Designing an antibody against an Actinomadura aldehyde dehydrogenase family protein

The target, possibly a single domain of that protein: MDNETTARASRRWEALEFDADGKYWTARLSGRLSGREIAAGLESVVYGPDADACVREAARQDRMWAEFPLRADDRDGARRRLHYLAGGAV

The starting antibody Fv, numbered sequentially along its heavy (HC) and light (LC) chains: VH: QVQLQESGPGLVKPSETLSLTCTVSGGSSSIRNKFWGWIRQPPGKGLEWIGSILYPRSTYYNPSLKSRVTISVDTSKNQFSLKMNSMTAADTAVYYCARLKHVQLSDDPSRTTLMFVYWGQGTLVTVSS VL: QSALTQPPSVSGAPGQRVAISCTGSSANIGGLSDVHWYQQLPRTAPKLLIYGADERFSGVPDRFSGSQSGTSASLVITGLQPEDEADYFCQSEEKSKKILVFGTGTKVTVL

A model of the two together, with the target as the first chain:
Amino acid sequence: MDNETTARASRRWEALEFDADGKYWTARLSGRLSGREIAAGLESVVYGPDADACVREAARQDRMWAEFPLRADDRDGARRRLHYLAGGAV
Amino acid sequence: QVQLQESGPGLVKPSETLSLTCTVSGGSSSIRNKFWGWIRQPPGKGLEWIGSILYPRSTYYNPSLKSRVTISVDTSKNQFSLKMNSMTAADTAVYYCARLKHVQLSDDPSRTTLMFVYWGQGTLVTVSS
Amino acid sequence: QSALTQPPSVSGAPGQRVAISCTGSSANIGGLSDVHWYQQLPRTAPKLLIYGADERFSGVPDRFSGSQSGTSASLVITGLQPEDEADYFCQSEEKSKKILVFGTGTKVTVL
Repeated sequence: MDNETTARASRRWEALEFDADGKYWTARLSGRLSGREIAAGLESVVYGPDADACVREAARQDRMWAEFPLRADDRDGARRRLHYLAGGAV
Repeated sequence: QVQLQESGPGLVKPSETLSLTCTVSGGSSSIRNKFWGWIRQPPGKGLEWIGSILYPRSTYYNPSLKSRVTISVDTSKNQFSLKMNSMTAADTAVYYCARLKHVQLSDDPSRTTLMFVYWGQGTLVTVSS
Repeated sequence: QSALTQPPSVSGAPGQRVAISCTGSSANIGGLSDVHWYQQLPRTAPKLLIYGADERFSGVPDRFSGSQSGTSASLVITGLQPEDEADYFCQSEEKSKKILVFGTGTKVTVL
């Protein structure tokens, strides 16, 4: 079944949406970011001129998110990220 | 860490056009596909949003100022700019540029709002003859 | 009126609790828009303090807290300290038009 309106960049993100008013694509994060994550440059919403660009930005955010606990010397955070990436709960 | 710095004239004559530039530096500081904005604050008064840009697709303006405001981007210099026509004494204010981000802070994905995460230091613009 | 309504001033002695209200409408706070709060120390730019109604930004002490219900929001400072003397602004969005709106501002005075 081919349904482009339900595509998700990953399970961290809601389905991509097109904003007809501004003619851009968006992906919204399913979960929340802490103040430390926001300060480190993580985004709750990503944008792109097309769906593929929006997916690429969401993927970049997922990589930054997964690496953030290691850069912050947060071993418990890193374990939670690895658990999530292996299919565990967010 | 993203840093923002306003530049432009501190004095503008009545009826003339204000032109301000915000230089974005530091971190992963590309202007594209991010929200940026301008805010002003008359001396001793509150904050007024002027407008926002999601470059290159969308620009949003305060309806009370829309007829005389333009926000633009120069990606080669990593800058965005404000032009405001027909300046009057009522436009005397400190002008701030800012980095805006959407946040989603509930289980409902439709609950997002823009916030002003990082602000420039501000520049005083006085409108006087 | 598009501005969010805040009391012009509140005051408290060191160590006390103060609360700042922020009242909007169904078009902004009541319309799926979370409230953010900014602290502006004298002669400085505003700084993000509380986002998403109740989350502290990086580096903000836990004596600052926020809440939101209906068309209103509140910022609470417990254990008030002299350095908390500043102007505080709430902010929301009329999402249908992507119009950003600030509150009228509250001066907190530490007695």

Nothing here is measured in a lab: every structure and every outcome is a computer prediction.

1. What happens when the starting design, our first template, takes HC K101R and LC E55D? HC K101 forms a salt bridge with the target's E43 and hydrogen-bonds to the backbone of I38 and L42 (residues without a chain label are always the target's). LC E55 lies against R32 and pairs with its charge. Predicted affinity is lower, so the template stays. Both salt bridges survive, but the shorter LC D55 no longer lies along R32, suggesting that reach matters as well as charge.

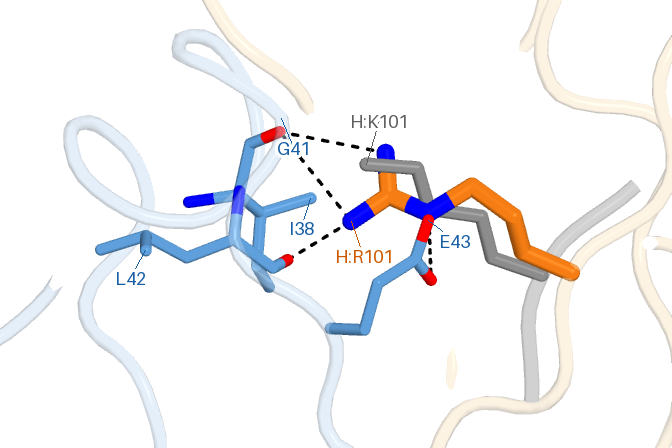
HC K101R beside the target's I38, G41, L42 and E43, with the old side chain gray, the new one orange and the target blue. Only one of the repeated predictions is pictured each time, with dashes for its possible hydrogen bonds; a bond that most other predictions lack is treated as absent in the text.

2. How do HC L54F and LC D54S fare, given that the leucine touches Y24 and Y47 and the aspartate pairs with R32? The mutant has lower predicted affinity and is set aside. Phenylalanine still reaches both tyrosines, but serine gives up the salt bridge and HC N33 loses Y47. Either the missing charge or crowding by the ring could be responsible.

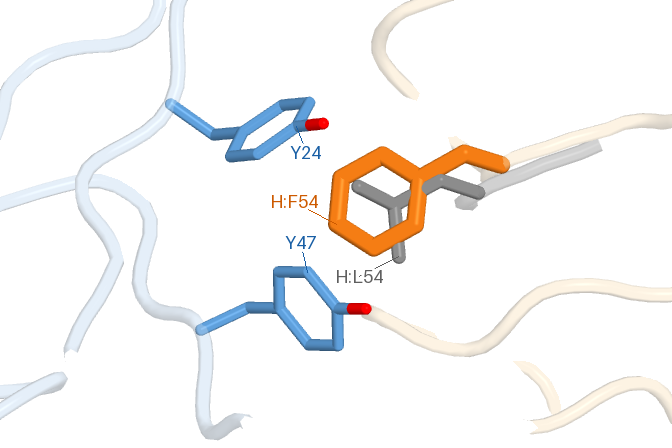
HC L54F with the target's Y24 and Y47.

3. What about HC H102K with LC F57T? The histidine rests on V45 and Y47 and hydrogen-bonds to the latter, while the phenylalanine covers G35, I38 and A39 on a target helix. Predicted affinity is much lower, and the template stands. The mutant cannot be placed reliably on the target, so its contacts are unknown. Removing rings from two separate patches may cost too much packing.

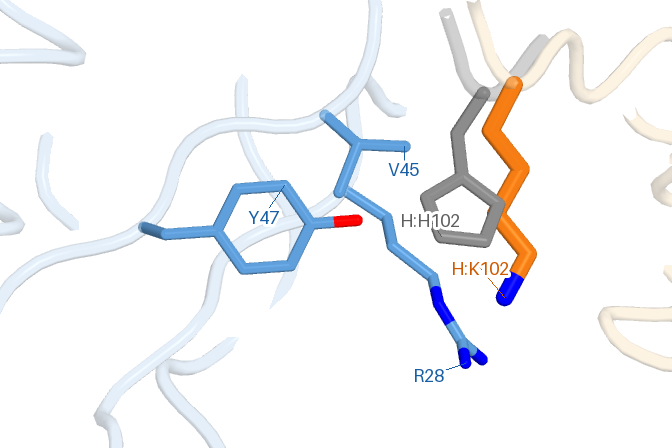
HC H102K with the target's R28, V45 and Y47.

4. What follows from HC S110K and LC F57Y, where the serine only grazes R28 and the phenylalanine covers G35, I38 and A39? Predicted affinity is higher, and both changes enter the template. HC K110 reaches E14, and its backbone hydrogen-bonds to R28. LC Y57 keeps I38 and A39, while neighboring LC S58 now meets R36. A long positive side chain plausibly suits the acidic E14, though the credit cannot be divided between the changes.

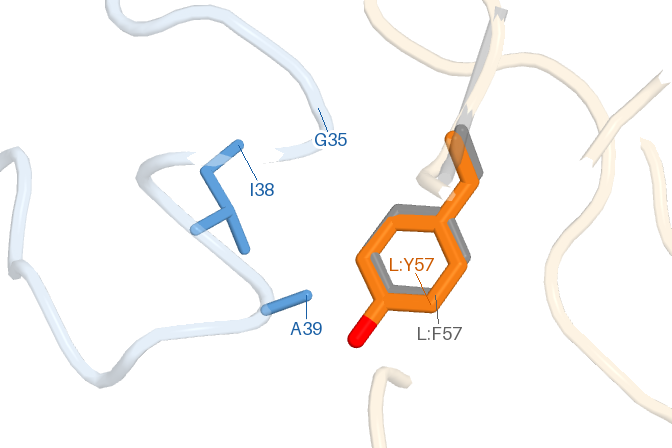
LC F57Y with the target's G35, I38 and A39.

5. How does this template respond to HC R57S and HC Q104F? The arginine touches Y24 and P49; the glutamine touches G31 and hydrogen-bonds to L29 and S44. The pair gives lower predicted affinity and is dropped. Serine retains only Y24. Phenylalanine spreads over R28, L29, G31, R32 and S44, but its ring cannot replace the hydrogen bonds, which may matter more here than added surface.

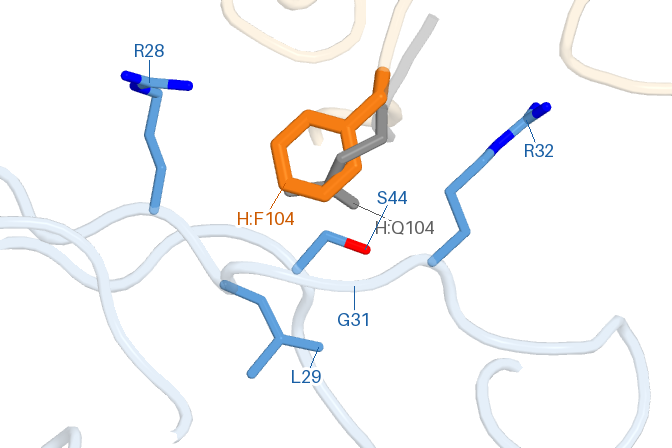
HC Q104F with the target's R28, L29, G31, R32 and S44.

6. What do HC L54V and HC Y118L do, when the leucine contacts Y24 and Y47 and the tyrosine only brushes I38 and A39? They leave predicted affinity lower and are not kept. Neither new residue holds a lasting contact, and HC H102 loses its packing against Y47. Valine is probably too short to reach the target's tyrosines.

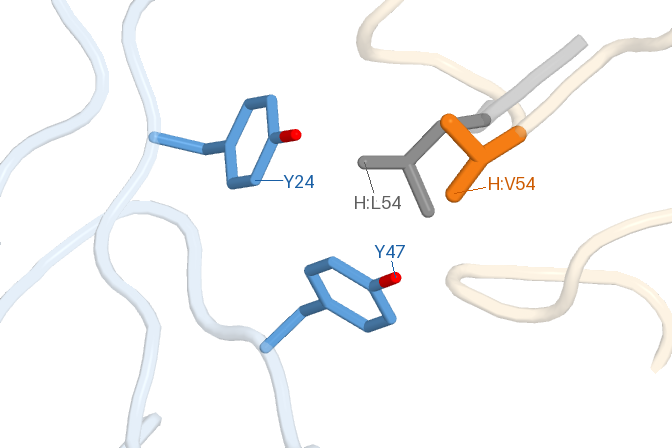
HC L54V with the target's Y24 and Y47.

7. What if HC Q104H and HC K110Y replace the glutamine bonded to L29 and S44 and the lysine touching E14? Lower predicted affinity leaves the template as it is. Histidine bonds to the backbone of L29 and G31 but misses S44. Tyrosine touches E14, E17 and R28, yet brings no positive charge to those glutamates. The broader contact apparently does not repay these losses.

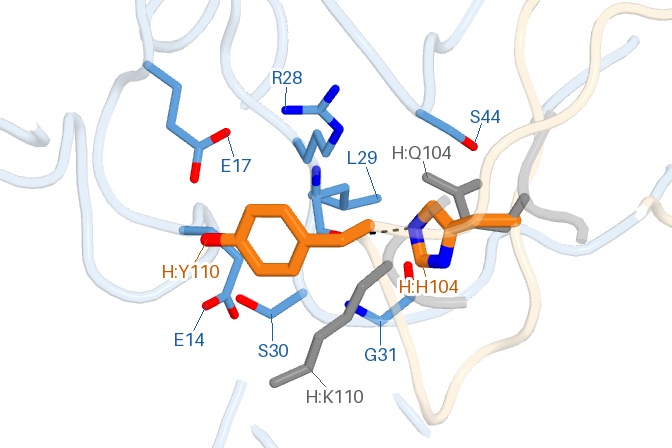
HC Q104H and HC K110Y with the target's E14, E17, R28, L29, S30, G31 and S44.

8. What comes of HC H102F and LC G52W? The histidine touches V45 and hydrogen-bonds to Y47, and the glycine's backbone bonds to R32. Predicted affinity is far lower, and both are discarded. Phenylalanine still touches V45 and Y47, and tryptophan leans on R32, but both hydrogen bonds vanish. These sites may need precise polar contacts more than bulk.

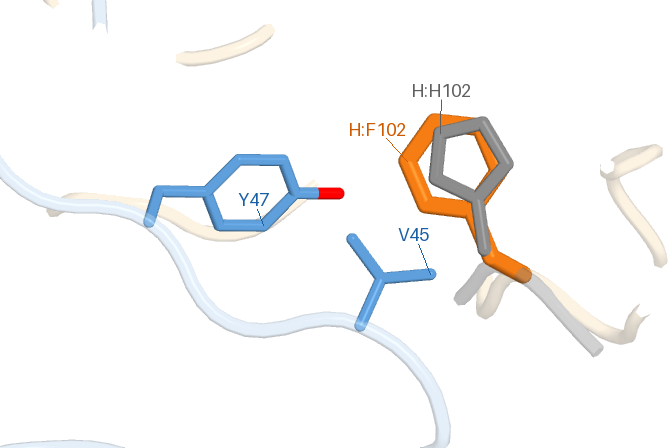
HC H102F with the target's V45 and Y47.

9. How does HC R57E combine with HC K101R? The old arginine meets Y24 and P49, and the lysine engages I38, L42 and E43. This mutant's predicted affinity is much lower, so it is not adopted. Both new residues keep the old partners, and the contacts do little to explain so large a drop. Elsewhere HC M115 loses I38 and HC Q104 loses a hydrogen bond to S44, hinting that the HC CDR3 loop shifts.

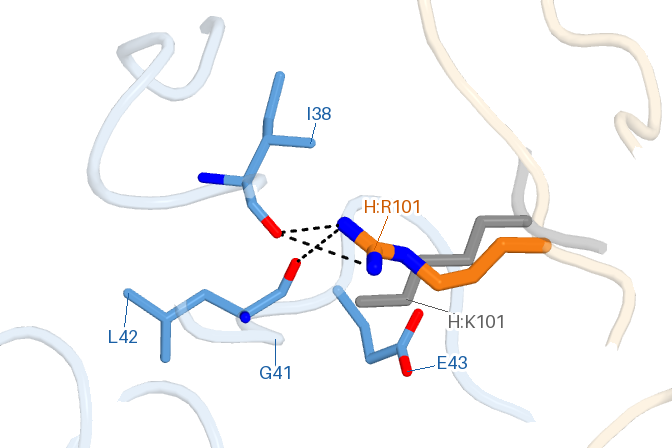
HC K101R with the target's I38, G41, L42 and E43.

10. What is the effect of HC T112E and HC M115G, where threonine sits against R28 and V45 and methionine against I38? Predicted affinity ends up far lower, and the template holds. Glutamate gains a salt bridge with R28, but glycine leaves I38 untouched. The new charge pair may not offset lost hydrophobic contact and a more flexible loop.

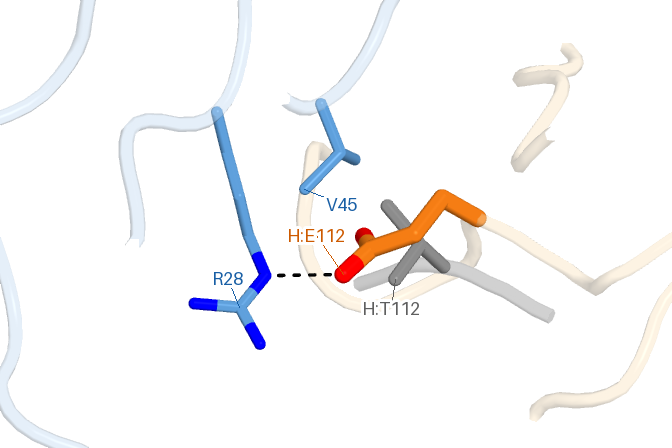
HC T112E with the target's R28 and V45.

11. And HC M115W with LC G52D, replacing the methionine on I38 and the glycine whose backbone bonds to R32? The result is much lower predicted affinity, and neither is kept. Tryptophan still touches I38, but HC K101 loses its bonds to the I38 and L42 backbone, perhaps through crowding. Aspartate makes no stable contact, so placing an acid near R32 does not guarantee a salt bridge.

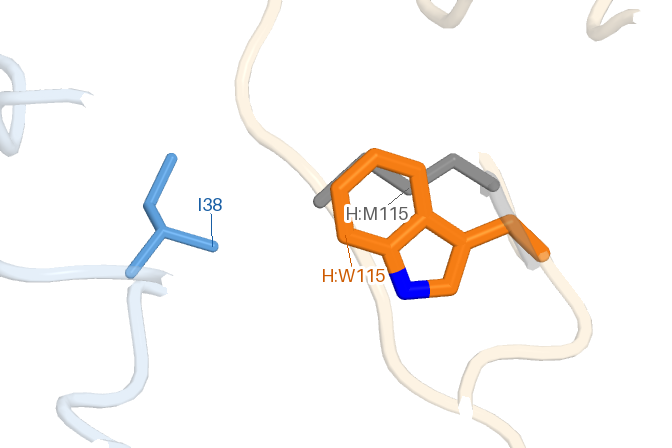
HC M115W with the target's I38.

12. How do HC R99W and HC K110N compare with the arginine paired to E43 and the lysine touching E14 and R28? Their predicted affinity is lower, so the template remains. Tryptophan merely rests against E43, asparagine loses touch with the target, and HC K101's salt bridge to E43 goes too. Removing positive charge near these glutamates is a likely cost.

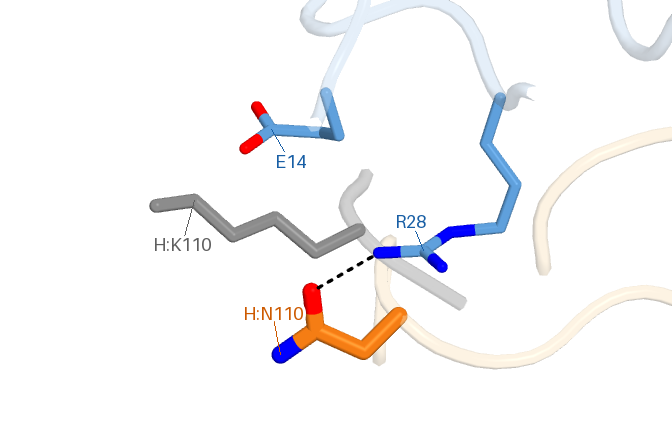
HC K110N with the target's E14 and R28.

13. What do HC S28E and LC Y51V bring? The serine hardly reaches R60. The tyrosine, a framework residue, covers G35 and I38 and hydrogen-bonds to the backbone of L33, S34 and G35. Predicted affinity is sharply lower, and the mutant is abandoned. Glutamate stays at the margin, while valine only skims I38. Losing a side chain that offers both a ring and a hydroxyl is the likelier cause.

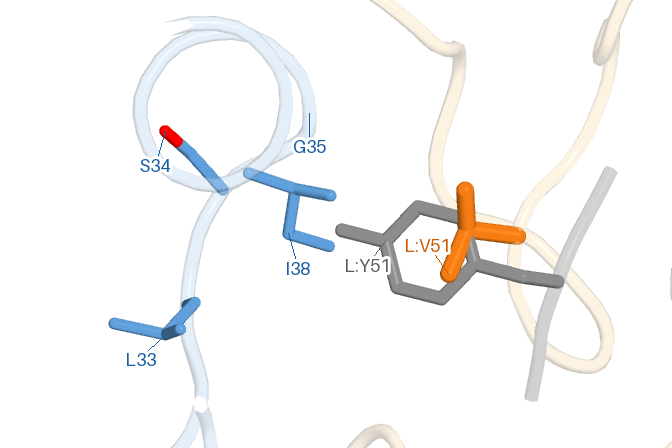
LC Y51V with the target's L33, S34, G35 and I38.

14. Where do HC L54M and HC V103Y lead, with the leucine touching Y24 and Y47 and the valine just skirting I38 and S44? They lead to far lower predicted affinity and are dropped. Methionine keeps only Y24, the new tyrosine finds no steady partner, and HC N33 loses Y47. Thinner packing around Y47 may contribute, as may extra bulk in the HC CDR3 loop.

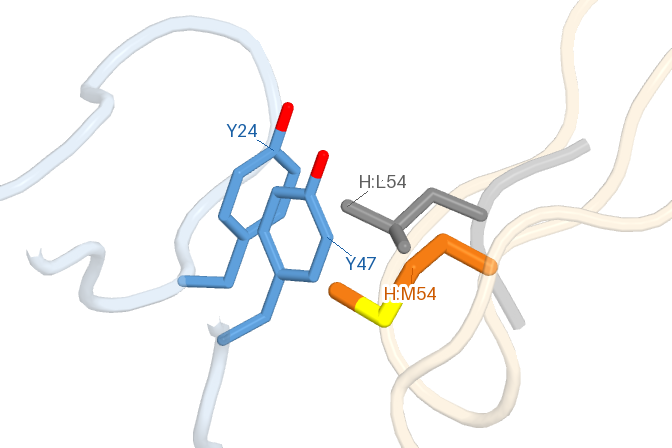
HC L54M with the target's Y24 and Y47.

15. What happens with LC D54L and LC S58D, where the aspartate pairs with R32 and the serine touches R36? Predicted affinity comes out lower, and the template is retained. LC D58 touches R36 and A39 without forming a salt bridge. Leucine makes no lasting contact, and LC G52 and LC E55 also loosen from R32. As mutant 2 also suggests, LC D54 may help hold this arginine.

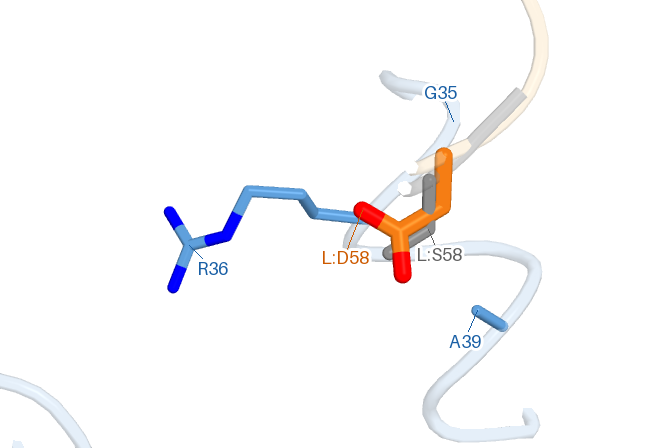
LC S58D with the target's G35, R36 and A39.

16. How about LC S58M and LC K98N, replacing the serine at R36 and a lysine paired with D19? With lower predicted affinity, this pair is passed over. Methionine touches A39 as well as R36, but asparagine gives up the salt bridge, possibly the larger effect.

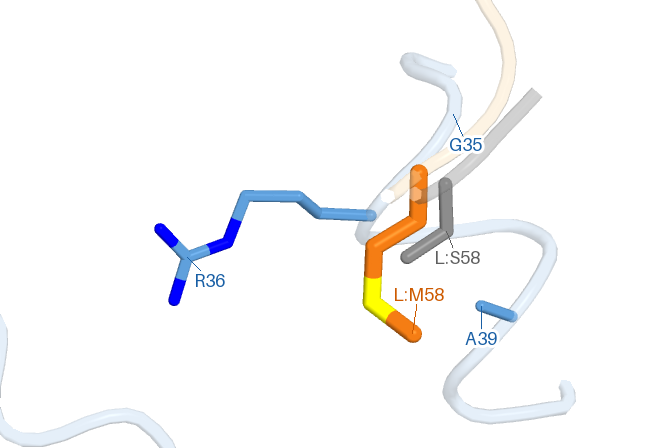
LC S58M with the target's G35, R36 and A39.

17. What results from HC F35Y and HC K101Y? The phenylalanine rests on Y47, and the lysine bonds to I38, L42 and E43. Predicted affinity is about the same, and the template is unchanged. HC Y35 scarcely meets Y47, and HC Y101 trades the lysine's polar bonds for contact with I38. New contacts from HC V103 and HC Q104 to R32, and from HC V117 to I38, may compensate. The lysine's salt bridge therefore seems dispensable in this setting.

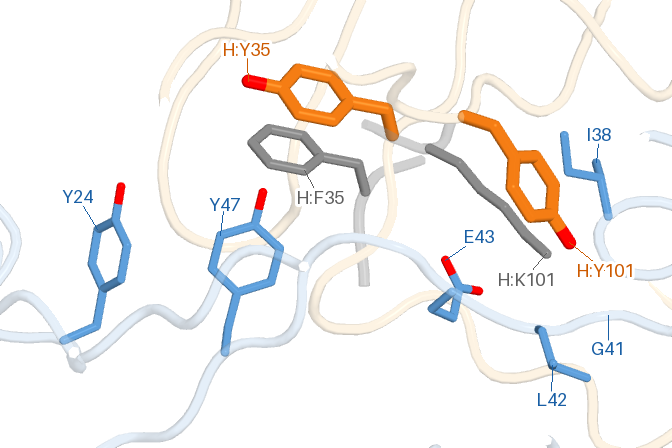
HC K101Y and HC F35Y with the target's Y24, I38, G41, L42, E43 and Y47.

18. What do HC N33W and HC F35W do at two positions that both touch Y47? Predicted affinity is higher, and this mutant becomes the template. HC W33 spans Y24, Y47, G48 and P49, while HC W35 both touches Y47 and hydrogen-bonds to it. Tryptophan's broad ring and its NH donor probably suit this tyrosine patch, although neither change is tried alone.

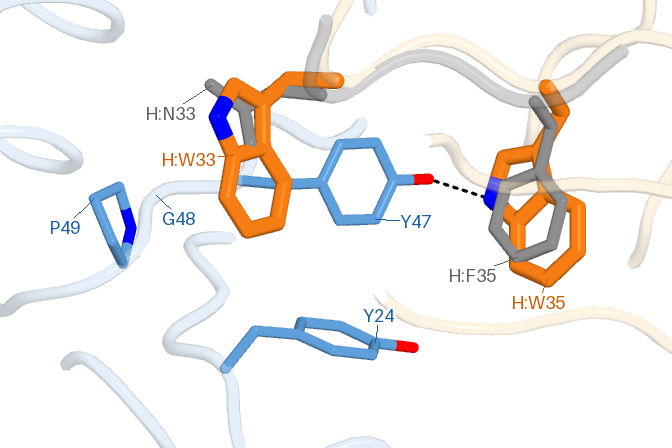
HC N33W and HC F35W with the target's Y24, Y47, G48 and P49.

The best design carries HC N33W, HC F35W, HC S110K and LC F57Y. It has a confidently modelled interface and much higher predicted affinity than the start.

Its sequence: VH: QVQLQESGPGLVKPSETLSLTCTVSGGSSSIRWKWWGWIRQPPGKGLEWIGSILYPRSTYYNPSLKSRVTISVDTSKNQFSLKMNSMTAADTAVYYCARLKHVQLSDDPKRTTLMFVYWGQGTLVTVSS VL: QSALTQPPSVSGAPGQRVAISCTGSSANIGGLSDVHWYQQLPRTAPKLLIYGADERYSGVPDRFSGSQSGTSASLVITGLQPEDEADYFCQSEEKSKKILVFGTGTKVTVL

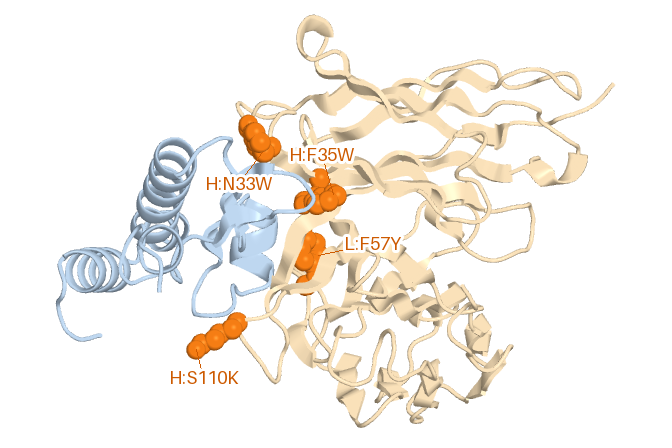
The whole final complex, with the target pale blue, the antibody pale orange and the side chains that differ from the start as orange spheres.

What does this target want? Since every mutant pairs two changes, preferences at single positions are inferences. Around Y24, V45 and Y47, the predictions favor rings that can also hydrogen-bond: tryptophans at HC 33 and 35 and histidine at HC 102, with leucine at HC 54 and arginine at HC 57 alongside. On the helix bearing I38, they favor tyrosines at LC 51 and 57 and methionine at HC 115.

Among the polar sites, they favor glutamine at HC 104 for L29 and S44, and acids at LC 54 and 55 with glycine at LC 52 for R32. Arginine at HC 99 suits E43, as does lysine at HC 101, though tyrosine there is tolerated in one pairing. Lysine is also preferred at HC 110, where the final contact is a backbone bond to R28.

The predictions weigh against shrinking the side chains that cover I38 and the tyrosines, removing the acid at LC 54, and trading hydrogen bonds at HC 102 or 104 for bulk. They favor added size where it extends a contact while preserving the polar bonds around it.